The target was the NrtR DNA-binding winged helix domain-containing protein from Flavobacterium.

Target sequence: MNEVTIDCVVFGYDNGSLKVLLSKGNKGVGTKWGLISGIAKDAKKADETALDLLNEFGNFENVFLKQLTEGAGTNSQTLRYYTVINIEDYRVKFGVVDLYQRWFMITDVPDLIQDHNLILDYSLYQLEKCVRESPVDFNLLPEKFTISELMNLYKGILGIETDKDSFSRNFLKQKVVVPLKEKKENVSEKGDKLYKFNAAFFNKCASKDFVLDF

Starting minibinder: MSREEEDDLFRYLRKYLARGVEILRMERVRQGGRAYFVITFLRNGSRYVFELSAEFAVHVIRRYFPRRR

Backbone model:
């Protein structure tokens, strides 16, 4: 029976910004920050352990969780996962997540223990790739959303800098989104038009290599 | 991968592996339709082996070491 270390890159989407949850180990005294980590009894328990680590921070339903199959360390029994959540949806509280666990802006991540900066970089690469291919899999937007909400998601995760009109035309031209007749409630201006992801488009993409073009 | 690109990858890896790491060897491997690097390094006098996908290695080079002329 060989114990396995589990490292989790926990991304949080926070209204246009991407963050990562980091930990200072159990006691935090004199230690550098690192990824959320735990120990599994063996590799067969790894998925269960990763879910248990996430559930310490909230009641996660329909959470995207992906094991990273590359970049494994040598001689170590370490498996790595990443997830992304919408912070508002999961009630993760900074006050409840004490001095030893904290959300960091992805741009402000300090030097981490061991190889954790490398794993973070790799996980971010995988997240960016998956968001370009199928953003619906992450449940980061409501079912019906505005173009501004969609643009903020892509800006926050991919760092895309474009104007709203260009972004809107590109996504409609590619049929990534479908306009809806309903409008978001807004008494101060004309109603914000609502959209949803085009399921037929993403079903077609599953049979081909497609990457959203900006 | 060119020698310049391999040097760039080495610089990236030295930054993000733990202090006291000496990279001894980086070998390109193609197995089962996958391409990756097997990196041998020393940490605290002990020898370790670590795998890095070729796809990610290319991403790192393009993102952190863009070619300028």
């Amino acid at each position: 029976m060989n114990e396995v270390t589990i490292d989790c890159v926990v991304f949080g989407y926070d209204n246009g910004s991407l963050k990562v949850l980091l930990s200072k180990g159990n006691k935090g005294v004199g230690t550098k920050w690192g990824l959320i980590s735990g120990i599994a009894k063996d590799a067969k328990k790894a998925d269960e352990t990763a879910l248990d680590l996430l559930n310490e921070f909230g009641n996660f339903e329909n959470v995207f969780l992906k094991q990273l199959t590359e970049g494994a360390g040598t001689n170590s029994q370490t498996l790595r996962y990443y997830t992304v959540i919408n912070i508002e949806d999961y009630r993760v509280k900074f006050g409840v997540v004490d001095l030893y666990q904290r959300w960091f802006m992805i741009t402000d991540v300090p030097d981490l223990i061991q190889d954790h900066n490398l794993i973070l970089d790799y996980s971010l690469y995988q997240l960016e790739k998956c968001v370009r291919e199928s953003p619906v899999d992450f449940n980061l937007l409501p079912e019906k959303f505005t173009i501004s909400e969609l643009m903020n998601l892509y800006k926050g995760i991919l760092g895309i800098e474009t104007d709203k009109d260009s972004f809107s035309r590109n996504f409609l031209k590619q049929k990534v989104v479908v306009p809806l007749k309903e409008k978001k409630e807004n008494v101060s201006e004309k109603g914000d038009k609502l959209y949803k992801f085009n399921a037929a488009f993403f079903n077609k993409c599953a049979s081909k290599d497609f990457v959203l073009d900006f | 991968m060119s020698r310049e690109e391999e040097d760039d990858l080495f610089r990236y890896l030295r930054k993000y592996l733990a202090r006291g790491v000496e990279i001894l060897r980086m070998e390109r491997v193609r197995q089962g339709g996958r391409a990756y690097f097997v990196i041998t390094f020393l940490r605290n006098g002990s020898r370790y082996v670590f795998e890095l996908s070729a796809e990610f290695a290319v991403h790192v080079i393009r993102r952190y070491f863009p070619r300028r002329r």

None of these binders was made or tested, so every structure and outcome here is a computed prediction.

We begin with S53L, in the binder's third strand, where Ser53 had no lasting contact with the target. The variant ranked better and became the parent, the design on which further edits were made. Leu53 only grazed the target's Gly71 and Tyr125, but the binder's Tyr36 gained a hydrogen bond to target Glu70, and its Phe50 settled against target Gly73. The larger, nonpolar side chain may have helped seat the strand along this target loop.

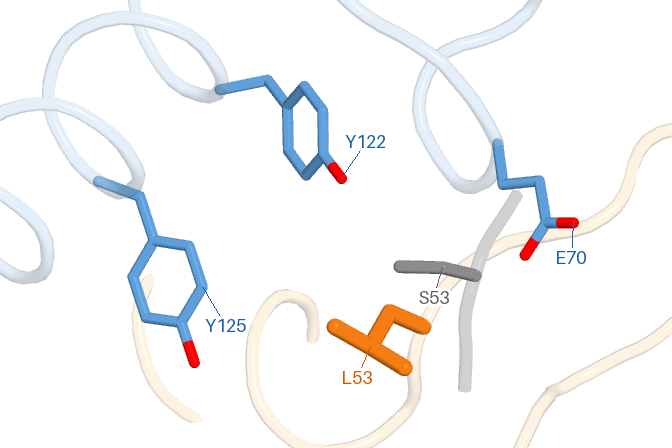
S53L, with the old side chain in gray, the new one in orange, and target Glu70, Tyr122 and Tyr125 in blue. In every panel, a dashed line is a polar contact in that particular model; a bond that most other predictions lack is treated as absent in the text.

The second step was F56A, in the binder's second helix, where Phe56 lay against Leu118, Asp121, Tyr122 and Tyr125 of a target helix. This edit was predicted to be very harmful. No reliable binding pose emerged, probably because a methyl group could not fill the space the ring had occupied.

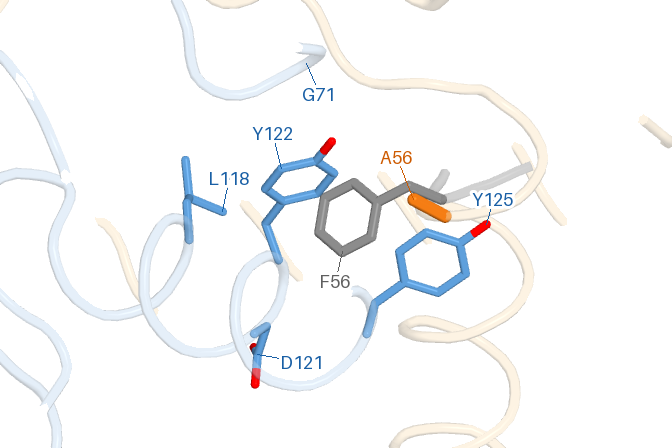
F56A beside target Leu118, Asp121, Tyr122 and Tyr125.

In the binder's first helix, Y12E replaced a tyrosine that rested on target Leu118 and hydrogen-bonded to Asp121. It ranked far worse, and the binder could not be placed with confidence. Glutamate presumably suited neither partner, bringing negative charge to both a greasy leucine and another acid.

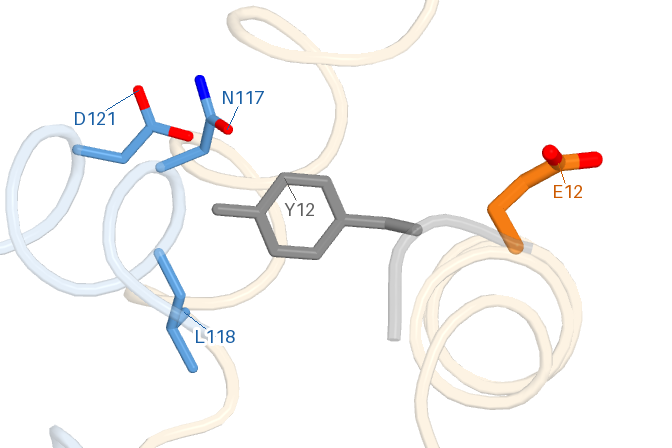
Y12E laid onto the parent's pose, with target Asn117, Leu118 and Asp121.

Next, F56R put arginine where the binder's phenyl ring had met target Leu118, Asp121, Tyr122 and Tyr125. The result ranked far worse than the parent and had no convincing pose. Even with an aspartate nearby, a flexible, charged chain seemed a poor match for this largely hydrophobic patch.

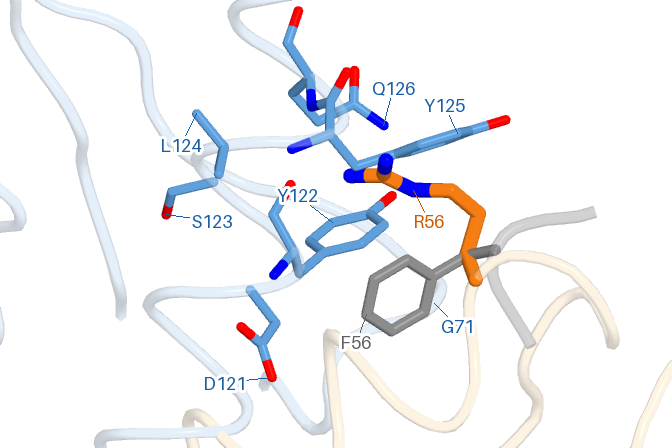
F56R laid onto the parent's pose, near target Asp121, Tyr122 and Tyr125.

Step five combined L17M and F56L. Leu17, in the binder's first helix, had brushed target Asp115 and Leu118, while Phe56 covered its usual patch. Together the edits were predicted to be very harmful. Met17 reached target Thr74, and Leu56 kept target Tyr122 and Tyr125 but lost Leu118 and Asp121. A salt bridge from binder Glu55 to target Lys129 also disappeared. Leucine may have been too small to span the patch, though the two edits' effects could not be separated.

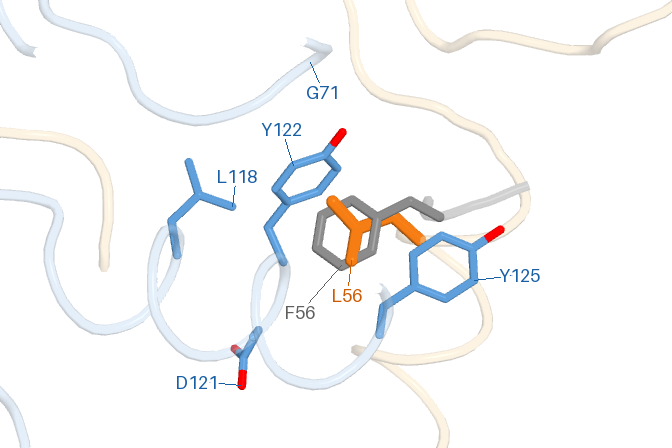
F56L among target Leu118, Asp121, Tyr122 and Tyr125.

Y48E changed a tyrosine in the binder's third strand that made no consistent contact with the target. This ranked better and was carried forward alongside S53L. Glu48 did not engage the target either, so the contacts left the gain unexplained.

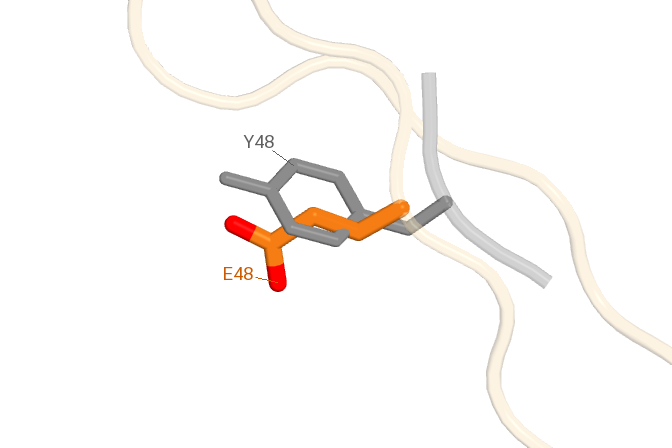
Y48E, with no target residue near enough to draw.

With F56S, the ring that now touched target Asp121, Tyr122 and Tyr125 gave way to serine. The variant ranked far worse. Ser56 only skimmed the two tyrosines, and the binder shifted, bringing its Leu52 and Val60 onto target Tyr122 while losing hydrogen bonds to target Glu70 and Tyr125. Those neighbors apparently could not stand in for the missing ring.

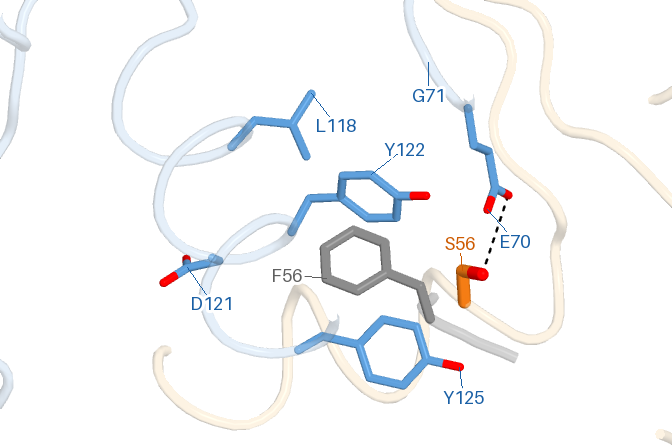
F56S with target Glu70, Asp121, Tyr122 and Tyr125.

Step eight, Y12S, shortened the binder side chain that reached target Leu118 and Asp121. The predicted harm was large. Ser12 held neither contact, and the pose moved so that binder Tyr16 took up both partners. Serine kept a hydroxyl, but likely lacked the length to deliver it and the surface to cover the leucine.

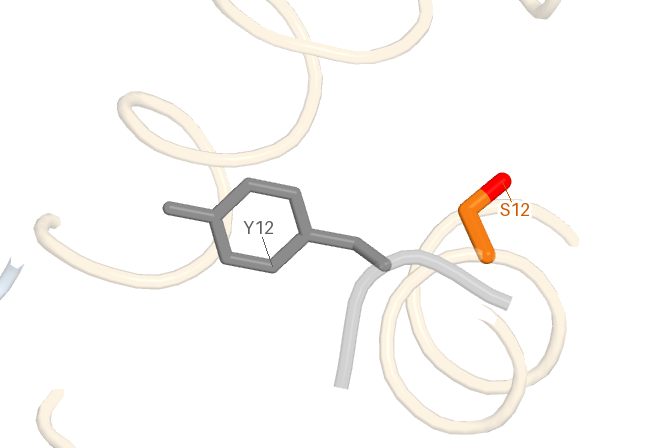
Y12S, with the parent laid onto the new pose and no target residue close enough to show.

Then came L17V with R19G. The binder's Leu17 had leaned on target Leu118, and its loop residue Arg19 had sat near the similarly charged target Lys32. The pair ranked far worse. Neither new residue kept a stable contact, and the shifted binder lost packing on target Ala72 and Tyr125 and a salt bridge to Asp121. Valine's shorter reach, a looser glycine loop, or both may have outweighed any relief of repulsion.

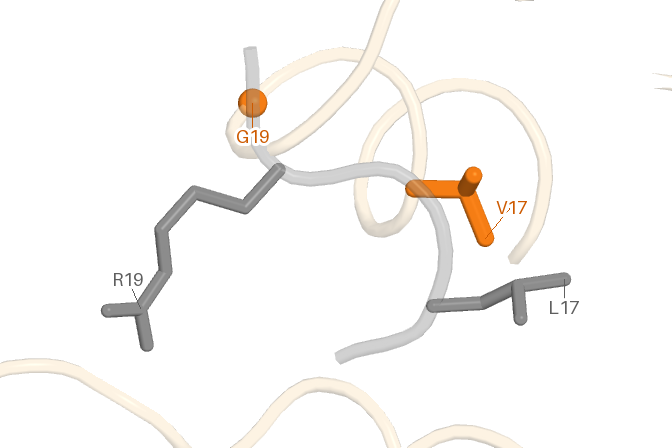
R19G and L17V, with the parent laid onto the new pose and no target residue within drawing range.

Step ten made Y12R and Y16D together, replacing binder Tyr12, which contacted target Leu118 and Asp121, and binder Tyr16, which lay on target Asn117. This was predicted to be very harmful, and it yielded no trustworthy pose. Trading two rings for charges plausibly stripped the first helix of its packing surface, although each edit's share was unknown.

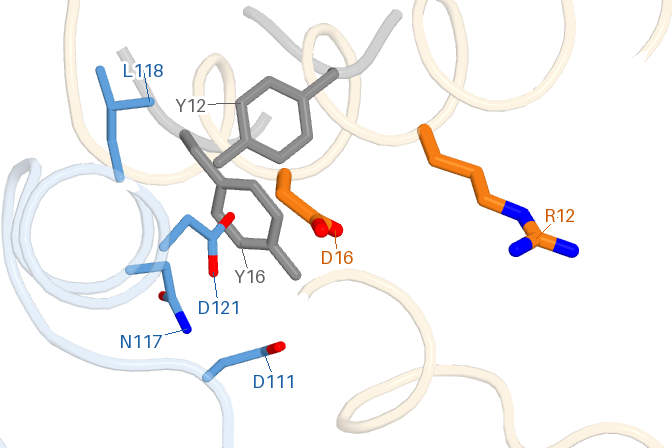
Y16D and Y12R near target Asp111, Asn117, Leu118 and Asp121.

E51R reversed a charge in the binder's third strand, where Glu51 lightly touched target Gly71, Ala72 and Gly73. It was predicted to be harmless, ranking about the same, and the parent was retained. Arg51 made the same faint contacts, while binder Arg19 no longer sat close to target Lys32. Those small, uncharged loop residues probably had little preference for either charge.

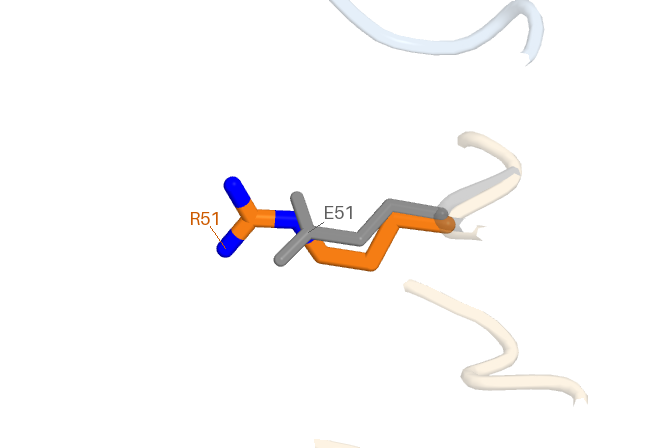
E51R, with no target residue close enough to appear.

Step twelve paired F50T with H59Y. Phe50, in the binder's third strand, had lain against target Ala72, Gly73 and Leu118, and His59, in its second helix, against target Tyr125. The combination was predicted to be helpful, and both edits entered the parent. Thr50 merely grazed target Gly73 and Thr74, whereas Tyr59 spread across target Leu124, Tyr125 and Glu128 and hydrogen-bonded to that glutamate. Elsewhere, binder Glu51 formed a backbone hydrogen bond with target Gly73, and binder Tyr12 and Arg19 gained packing on target Asp121 and Gln114, respectively. Tyrosine's longer reach may have helped, as may a smaller residue letting the strand approach the loop, but neither edit was tried alone.

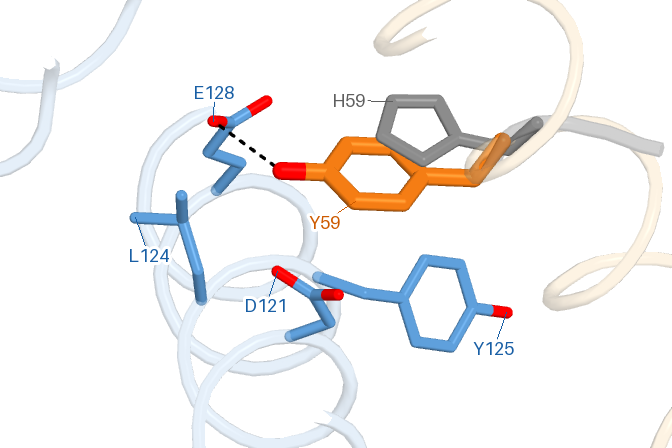
H59Y with target Asp121, Leu124, Tyr125 and Glu128.

Y12W enlarged the binder ring that sat against target Leu118 and Asp121 and hydrogen-bonded to the latter. It ranked far worse, yet Trp12 preserved all those interactions. Binder Arg19 left target Gln114, and binder Arg34 came near the like charge of target Lys129. The local contacts did not explain so large a drop; perhaps the bulkier ring altered the fit.

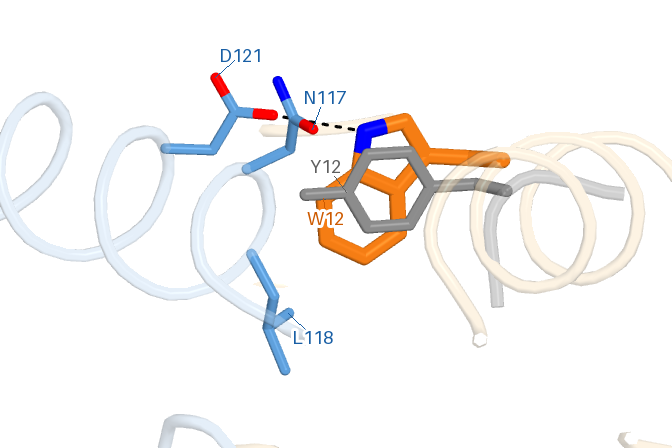
Y12W beside target Asn117, Leu118 and Asp121.

Y12F removed just the hydroxyl through which the same tyrosine bonded to target Asp121. This variant also ranked far worse. Phe12 still met target Leu118 but lost Asp121 entirely, and the binder gave up a hydrogen bond to target Asp111 and packing on Gln114, though its Phe56 gained target Ala72. Taken with tryptophan, this suggested that the site needed both a hydrogen bond donor and tyrosine's particular shape.

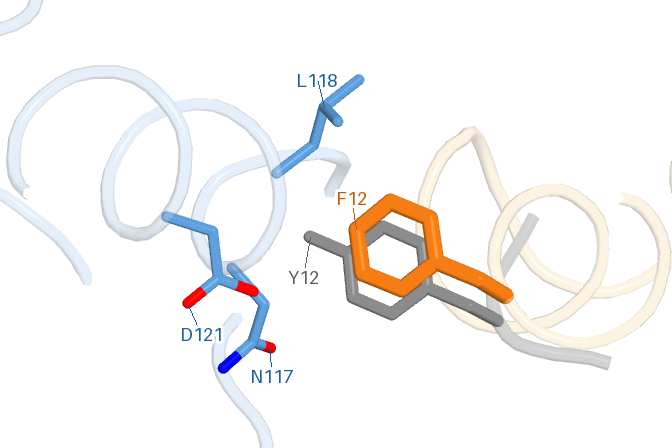
Y12F beside target Asn117, Leu118 and Asp121.

In the binder's third strand, L52T replaced a leucine resting on target Ala72. The design ranked worse. Thr52 kept that contact, but the neighboring backbone bond to target Gly73 vanished, as did the packing of binder Leu17 and Arg19 on target Leu118 and Gln114. A shorter, more polar side chain may have supported the strand less well.

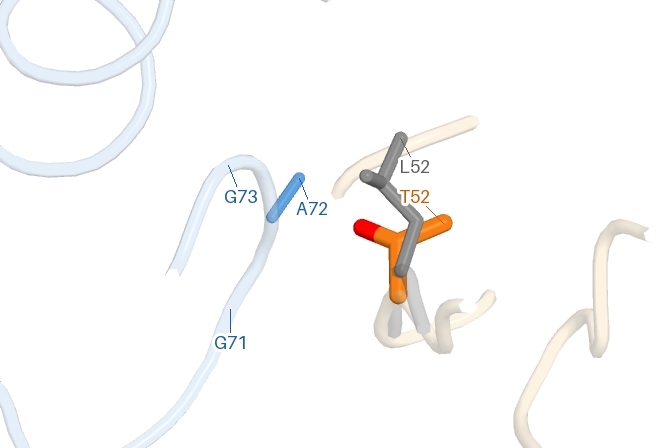
L52T alongside target Gly71, Ala72 and Gly73.

F56D introduced an acid where the binder's ring spanned target Leu118, Asp121, Tyr122 and Tyr125. The edit was predicted to be very harmful, leaving no dependable pose. Aspartate likely sacrificed the aromatic packing while also repelling target Asp121.

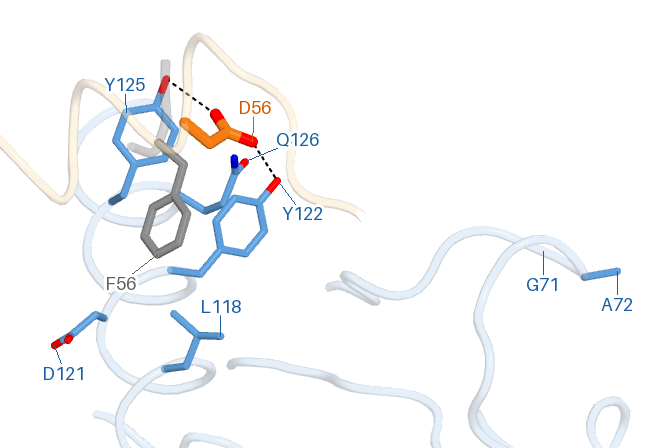
F56D among target Leu118, Asp121, Tyr122 and Tyr125.

The best design was therefore the one from step twelve, carrying S53L, Y48E, F50T and H59Y. It ranked far better than the start, and its interface was predicted with confidence.

Final minibinder: MSREEEDDLFRYLRKYLARGVEILRMERVRQGGRAYFVITFLRNGSREVTELLAEFAVYVIRRYFPRRR

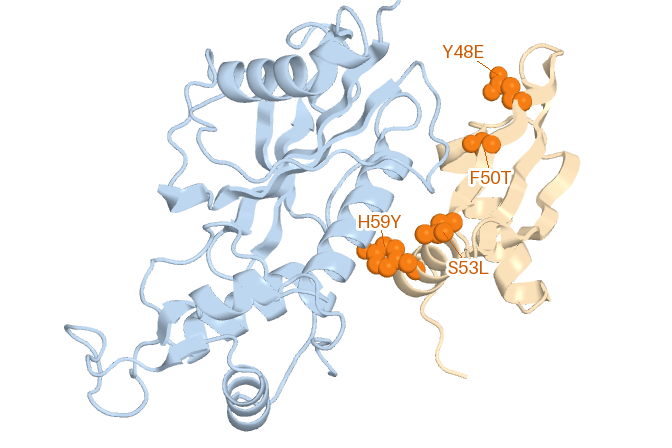
The whole final complex, with the target in pale blue, the binder in pale orange and side chains that differ from the start as orange spheres.

So what did this target want? The predictions favored aromatic side chains along the target helix from Asn117 to Lys129, above all phenylalanine at binder position 56, over Leu118, Tyr122 and Tyr125, and tyrosine at binder position 12, bonding to Asp121. In the best design, binder Tyr64 shared that aspartate, while binder Tyr16 and Tyr59 bonded to target Asp111 and Glu128. Salt bridges joined binder Lys15, Arg34 and Glu55 to target Asp111, Glu70 and Lys129, respectively.

They also favored a binder strand making backbone bonds to target Gly71 and Gly73, with leucines at binder positions 52 and 53, glutamate at 48, and Thr50 in combination with Tyr59. Position 51 tolerated either charge. The predictions argued against small, aliphatic or charged residues at 56, against shortening Leu17 and Arg19 together, and against every replacement tried for Tyr12, even its closest aromatic relatives.